Scientist: How does a small protein hold a surface that mixes greasy side chains, charged groups and strand backbone in need of hydrogen bonds? That is the problem on 3-hydroxylacyl-ACP dehydratase from Desulfobacterales.

The target sequence is: MHDTTITIESLLPHRGRMLLIGEILSFDGHKAVTRSVVSEQWPLVDQRHANALVLIELVAQTAAVNNGWTLTRDRGPEVDHRGWIVGIKASRLFLETLPIGTIVEVSSENTFAYDSLREIHGTARIDGQVAAEVTLQLMQAKSVDPPVAVSP

The starting 75-residue minibinder is: NRPLDFQKDTFENAIALVKDPKAKKEAKELEKEVDEMIKNGASDAEMKAQLSKIQDFFDKWEDVLAAAFGFLFVN

This is the structural model for those sequences.
């Protein structure tokens, strides 16, 4: 049984309206699956619809579950969880907008890792149908805080 | 070389989207350094040193990069 204190907030730096992930369905450090509901508080929402570009961010946040868990495991709970989307290698969006209340299931799979670099492939699904396929290049921030060694 | 190809793709994407002329100039300079490493080869230590410079770039220009992509960084 792994740590029962693993929460979305413990793995991601996002808070408030910028935290899009509603729940983590599964993760193992390689693949993660999440479920989220389009909210009127989400970014890129206009006239009760979200621009489908939010799916790219949703894929990125889903990937951060795996990467944040691995980082915490390897470097401890005090690690800096900041990261950046440093490239969108490929994206296909099969719709332009999402109504508020739409349930989105996202899977993300790490396909490359080197030091702070990750490439991930993500798929967003609505009612079982693919709504987006995205390949993202991600980079973790440096560990810049000397007090992080509070547990050397 | 896959780690260097990754870094080059990073800067191609950043250059295309960044409007701030200082940030764009710095990104182009870093891309040239990566191009030289791809051409000449690089040790693991040299690749990690370059990656550290790239991380510094993203940290320095985080607000500009976020604005340019409309980015909702993982962070």

Colleague: The binder meets that surface with its first helix, third helix and tail loop. All structures and binding outcomes here are computed, not measured. Each mutant is built on and compared with the best design so far, the template, which only an improvement replaces.

Scientist: Would you expect changing the binder's F to Y at position 6 and F to A at position 73 to destabilise the complex?

Colleague: Yes, it is predicted to be destabilised. In the first helix, Y6 gains hydrogen bonds to the backbone of target R118 and L138 but leaves target F112. In the tail, alanine loses the packing against target W84. The new bonds apparently do not repay the lost aromatic contacts.

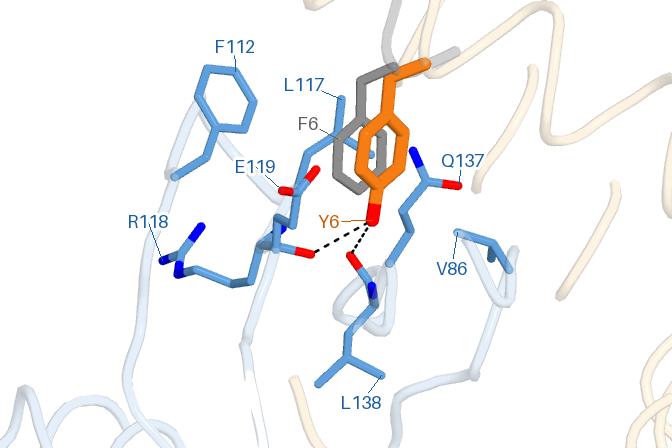
F to Y at position 6, with the old side chain gray, the new one orange and target residues, including F112, R118 and L138, blue. Each close-up shows one of several predicted models, with close polar atoms joined by dashes; the description keeps to bonds found in a majority of the models.

Scientist: Would D to E at position 59 and N to Q at position 75 compromise the binder's hold?

Colleague: Unlikely; the predicted hold tightens, and this becomes the template. On the third helix, E59 keeps the salt bridge to target R82, while the terminal Q75 loses a backbone bond to target G83. Binder L51 and E62 gain packing on target M139 and W84 respectively, so the benefit may be indirect.

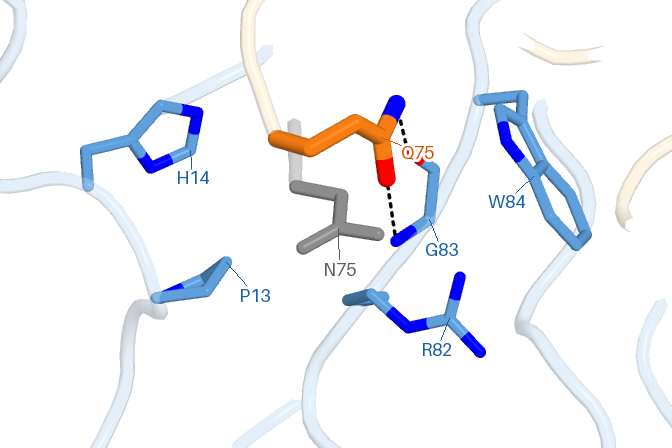
N to Q at position 75, near target P13, R82 and G83.

Scientist: Is binding worse or better with T to I at position 10?

Colleague: Better in the prediction, so I10 stays. Both side chains rest on target V86, but isoleucine has no hydroxyl and presumably suits that nonpolar partner better. A helical turn away, binder N13 gains a hydrogen bond to the same valine's backbone.

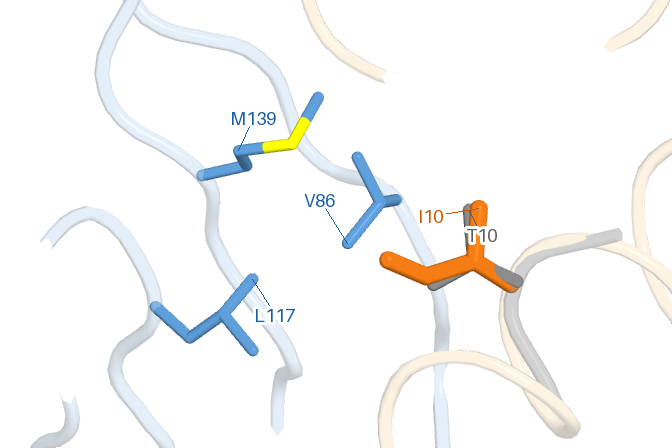
T to I at position 10, with target V86, L117 and M139.

Scientist: Would R to Q at position 2 and F to W at position 73 destabilise the complex?

Colleague: Yes, its modelled stability falls. Q2 still lies against target F112 but lacks the charge for a salt bridge with target E119. W73 keeps target W84 and adds I85. The missing bridge is a plausible cause, though the larger ring could also cost something.

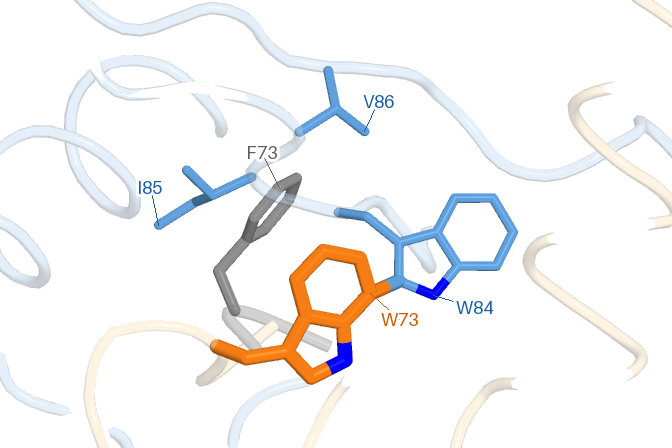
F to W at position 73, with target W84, I85 and V86 and the old binder overlaid on the new pose.

Scientist: Would L to F at position 72 and V to I at position 74 loosen the hold?

Colleague: Unlikely; it is expected to tighten, and both changes are kept. These tail positions only graze the target beforehand. Now F72 packs against target W84, and the backbone of I74 hydrogen-bonds to target H14. Larger nonpolar residues may seat the tail better.

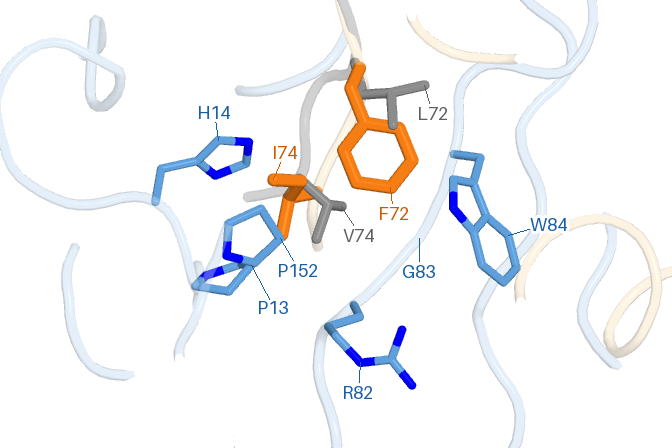
V to I at position 74 and L to F at position 72, near target H14, G83 and W84.

Scientist: Is binding worse or better with D to N at position 56 and F to N at position 73?

Colleague: Worse, as modelled. Position 56 trades its salt bridge with target K142 for a hydrogen bond. The template's F73 nestles against target A60, A64, G83 and W84, whereas N73 finds no lasting partner. A small polar amide probably fills that space poorly.

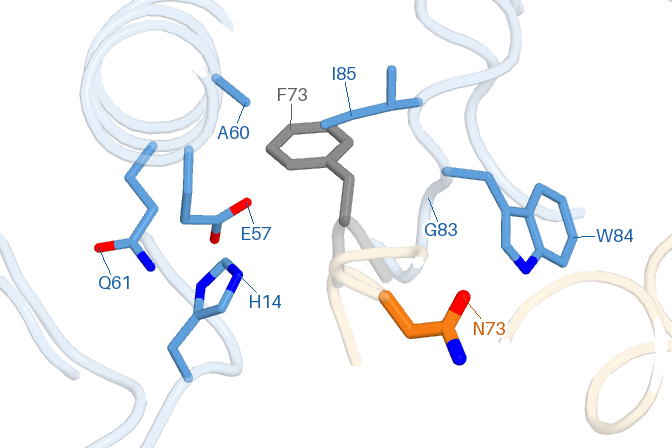
F to N at position 73, with target A60, G83 and W84.

Scientist: Would you expect P to L at position 3 and Q to I at position 75 to destabilise the complex?

Colleague: Yes, the predicted loss is large. L3 keeps target Y114 but leaves F112, and I75 loses contact with target R82. Binder D44, M47 and K48 also let go of target Y114, suggesting a disturbance that reaches the third helix.

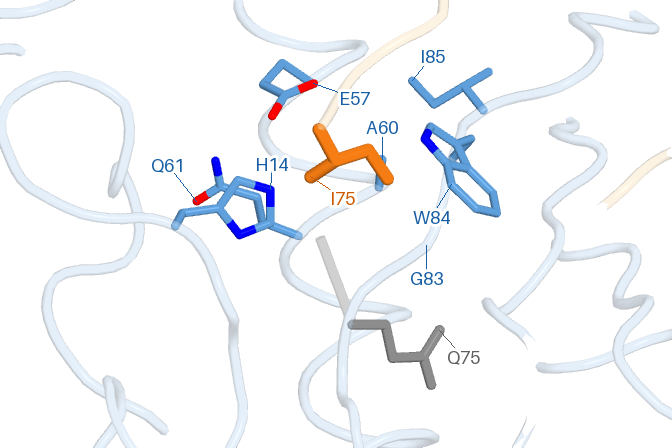
Q to I at position 75, with target H14, E57 and G83 and the old binder overlaid on the new pose.

Scientist: Would K to E at position 28 compromise the hold?

Colleague: Unlikely; the computed hold tightens, and E28 joins the template. It sits on the second helix, where neither side chain has a steady target partner. Binder F71 loses its packing on target E57, but the contacts do not explain the gain.

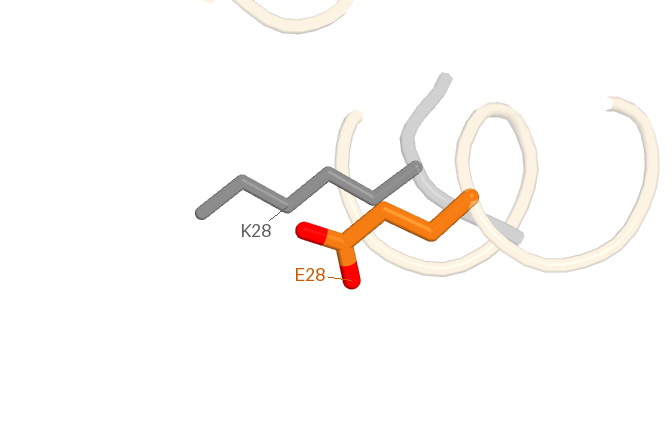
K to E at position 28, with no target residue close enough to draw.

Scientist: Is binding worse or better with S to D at position 52 and F to M at position 58?

Colleague: Predicted binding is worse. D52 gains a salt bridge to target K142, but M58 loses target M139 while keeping W84 and V86. Binder Q55 also loses its bond to target S116. A broad ring may cover this hydrophobic patch better than flexible methionine.

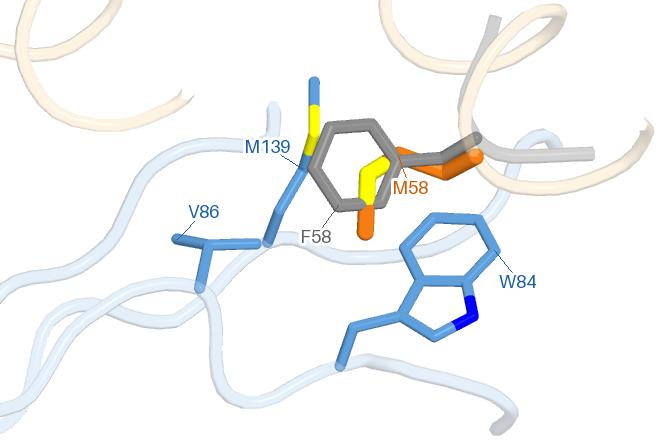
F to M at position 58, with target W84, V86 and M139.

Scientist: Would P to F at position 3 destabilise the complex?

Colleague: Yes, severely in the prediction. Proline touches target F112 and Y114, whereas phenylalanine touches Y114 and L117. Binder D44 loses its backbone bond to target Y114, and binder E62 its bond to target W84. Bulk here probably shifts how the helices sit.

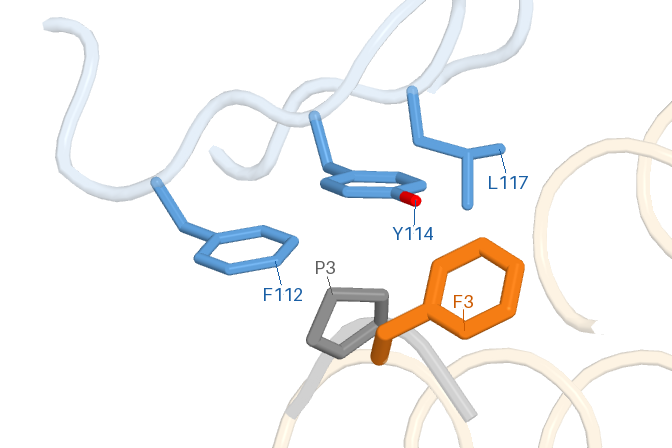
P to F at position 3, with target F112, Y114 and L117.

Scientist: Would F to M at position 73 and Q to E at position 75 weaken the hold?

Colleague: Yes, the modelled hold is far weaker. In the current template, F73 lies against target W84 and pairs backbones with I85, while binder Q75 hydrogen-bonds to target H14, E57 and G83. The mutant loses all this, gaining a salt bridge from E75 to target R82. The tail appears to be unseated.

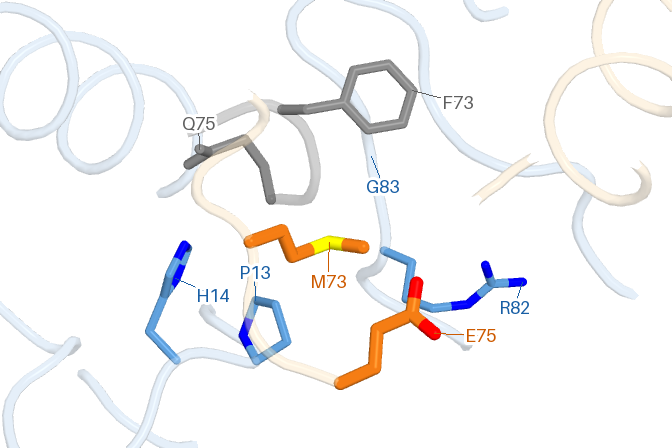
Q to E at position 75 and F to M at position 73, with target H14, R82 and G83 and the old binder overlaid on the new pose.

Scientist: Is binding worse or better with Q to M at position 7 and A to V at position 14?

Colleague: Better, as computed, and both carry forward. Position 7 still only brushes target L117, and position 14 stays off the interface. Elsewhere, binder F69 gains target V86, and binder F72 gains target M18 and V54, so these first-helix changes may act by adjusting the fold or pose.

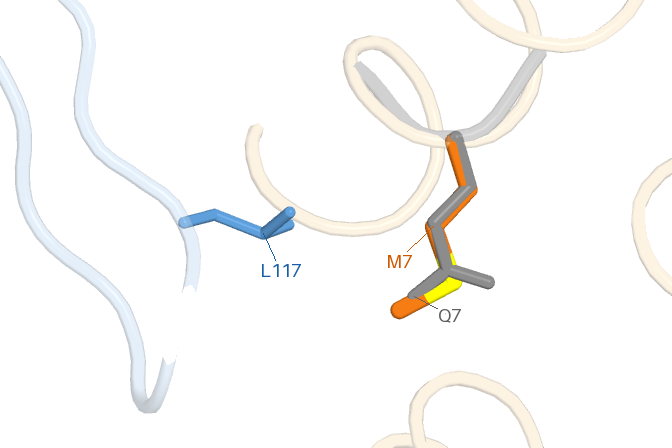
Q to M at position 7, beside target L117.

Scientist: Would you expect S to R at position 52 and E to D at position 59 to destabilise the complex?

Colleague: No, predicted stability is about the same, so the template stands. D59 keeps target R82 and W84. R52 gives up serine's hydrogen bonds to target K142, and binder D56 loses its bridge to that lysine, suggesting that these links are dispensable.

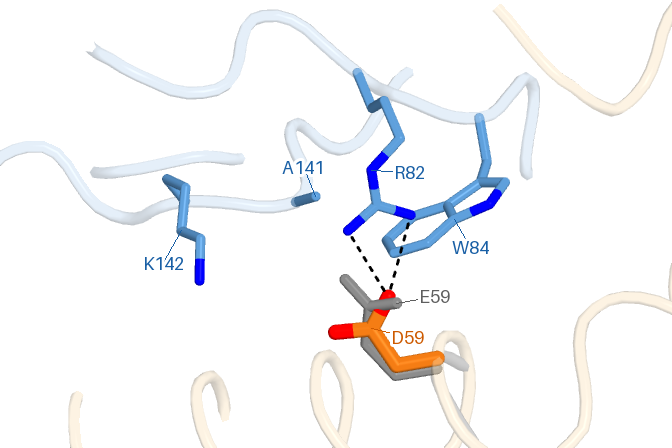
E to D at position 59, with target R82 and W84.

Scientist: Would I to R at position 10 and Q to R at position 55 compromise the hold?

Colleague: Yes, it is expected to weaken. R10 adds hydrogen bonds to target V86 and Q137, but binder N13 and D9 lose theirs to those residues. R55 gains a salt bridge with target D115 but drops the bond to target Q140's backbone. The arginines seem largely to displace existing bonds.

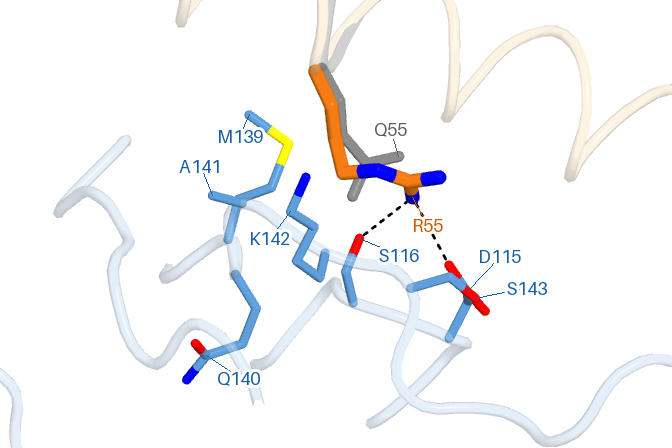
Q to R at position 55, with target D115, S116 and Q140.

Scientist: Is binding worse or better with R to W at position 2 and I to F at position 10?

Colleague: Far worse in the prediction. W2 touches more of the target but replaces the salt bridge to target E119 with a hydrogen bond, while F10 stays on target V86. Binder P3 and F6 both lose target F112, so the big rings may crowd out their neighbours.

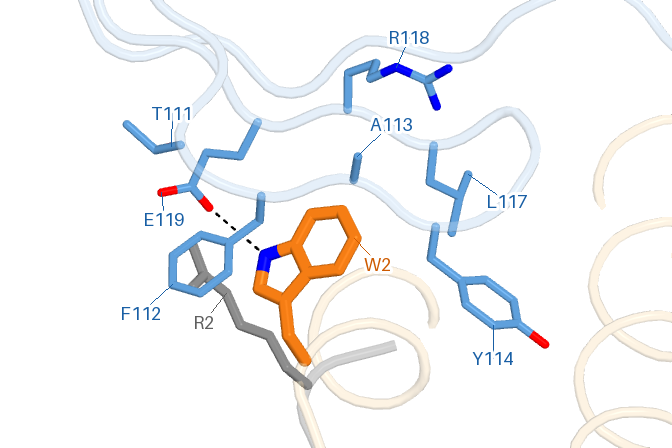
R to W at position 2, with target F112, Y114 and E119.

Scientist: Would R to N at position 2 and L to F at position 51 destabilise the complex?

Colleague: Yes, computed stability drops sharply. N2 loses the bridge to target E119 and scarcely reaches F112. F51 adds target Y114, S116 and M139 to leucine's partners, but binder D44 loses its bonds to that tyrosine and binder F6 leaves target V86. Lost charge, added bulk or both could be responsible.

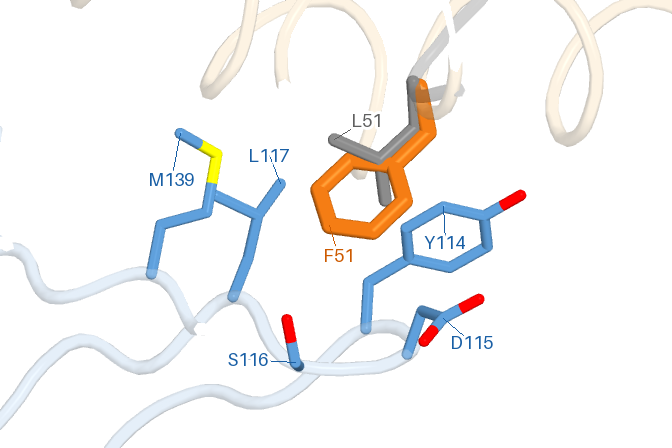
L to F at position 51, with target Y114, D115, L117 and M139.

Scientist: Would P to T at position 3 compromise the hold?

Colleague: Unlikely; the predicted hold is about the same, and proline stays. T3 keeps target Y114 and loses F112, as leucine and phenylalanine do. That points to their size, more than the lost contact, as the likely trouble.

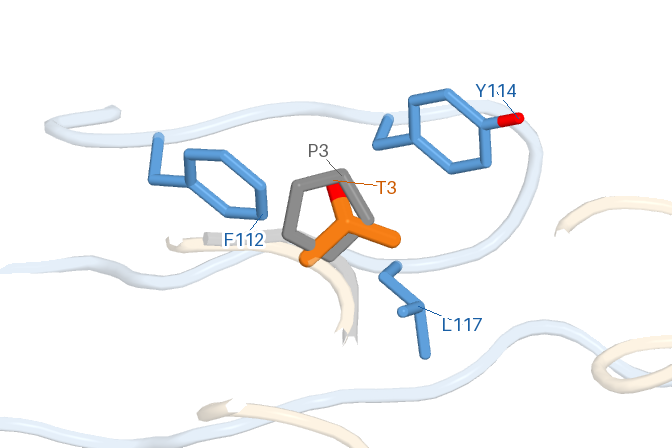
P to T at position 3, with target F112, Y114 and L117.

Scientist: Is binding worse or better with S to R at position 52 and F to Y at position 69?

Colleague: Neither; modelled binding is essentially unchanged, so the template remains. R52 swaps hydrogen bonds with target K142 for a salt bridge with D115. Y69 keeps its packing on target V86 and adds a bond to its backbone. These polar gains may only repay lost bonds, including those to water.

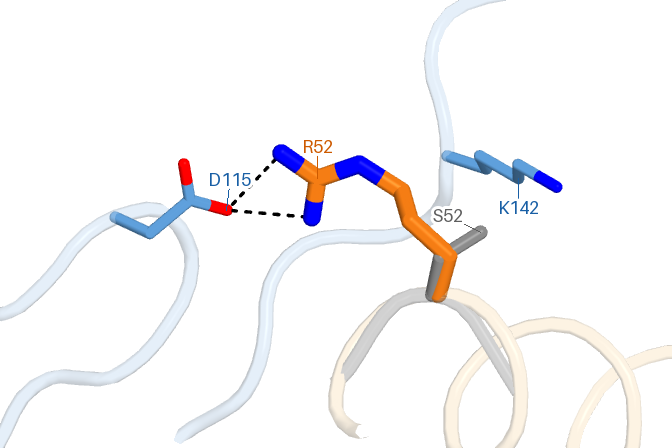
S to R at position 52, with target D115 and K142.

Scientist: Would you expect Q to W at position 55 and F to R at position 72 to destabilise the complex?

Colleague: Yes, it is predicted to be much less stable. W55 packs widely but forfeits hydrogen bonds to target S116 and Q140. The template's F72 sits among target M18, L44, L53, V54 and E57, whereas R72 merely skims M18. That mostly greasy patch probably suits a charge poorly.

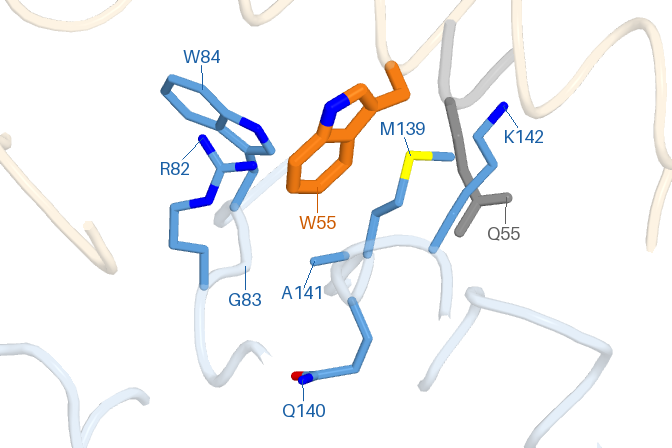
Q to W at position 55, with target W84, M139 and Q140.

Scientist: Which design comes out best overall?

Colleague: The template that gains M7 and V14, on top of I10, E28, E59, F72, I74 and Q75. It is predicted to bind far better than the start, with a confidently modelled interface.

Its sequence is: NRPLDFMKDIFENVIALVKDPKAKKEAEELEKEVDEMIKNGASDAEMKAQLSKIQDFFEKWEDVLAAAFGFFFIQ

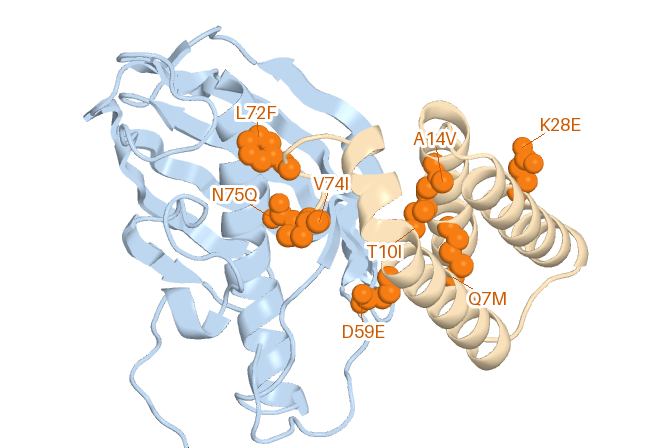
The whole final complex, with the target pale blue, the binder pale orange and side chains that differ from the start as orange spheres.

Scientist: What does this target want from a binder?

Colleague: The predictions favor nonpolar cover over target W84, V86, L117 and M139, supplied by binder F6, I10, L51, I54, F58 and F69. In the tail, they favor phenylalanine at 72 for the patch around target M18 and at 73 against target W84, with backbone pairing to the target's strand.

Around that core, the favored design pairs binder R2 with target E119 and an acid at position 59 with target R82. Binder D44 hydrogen-bonds to target Y114, and glutamines at 55 and 75 supply further bonds. Position 52 looks tolerant, and changes away from direct contact, such as E28, can help.

The predictions disfavor bulk at position 3, and mutants that replace R2, Q55 or F73, or put arginine at 10 or 72, all fare worse. Most of those changes come in pairs, so individual blame is uncertain. Above all, they disfavor larger side chains that win contacts at the expense of their neighbours' packing and hydrogen bonds.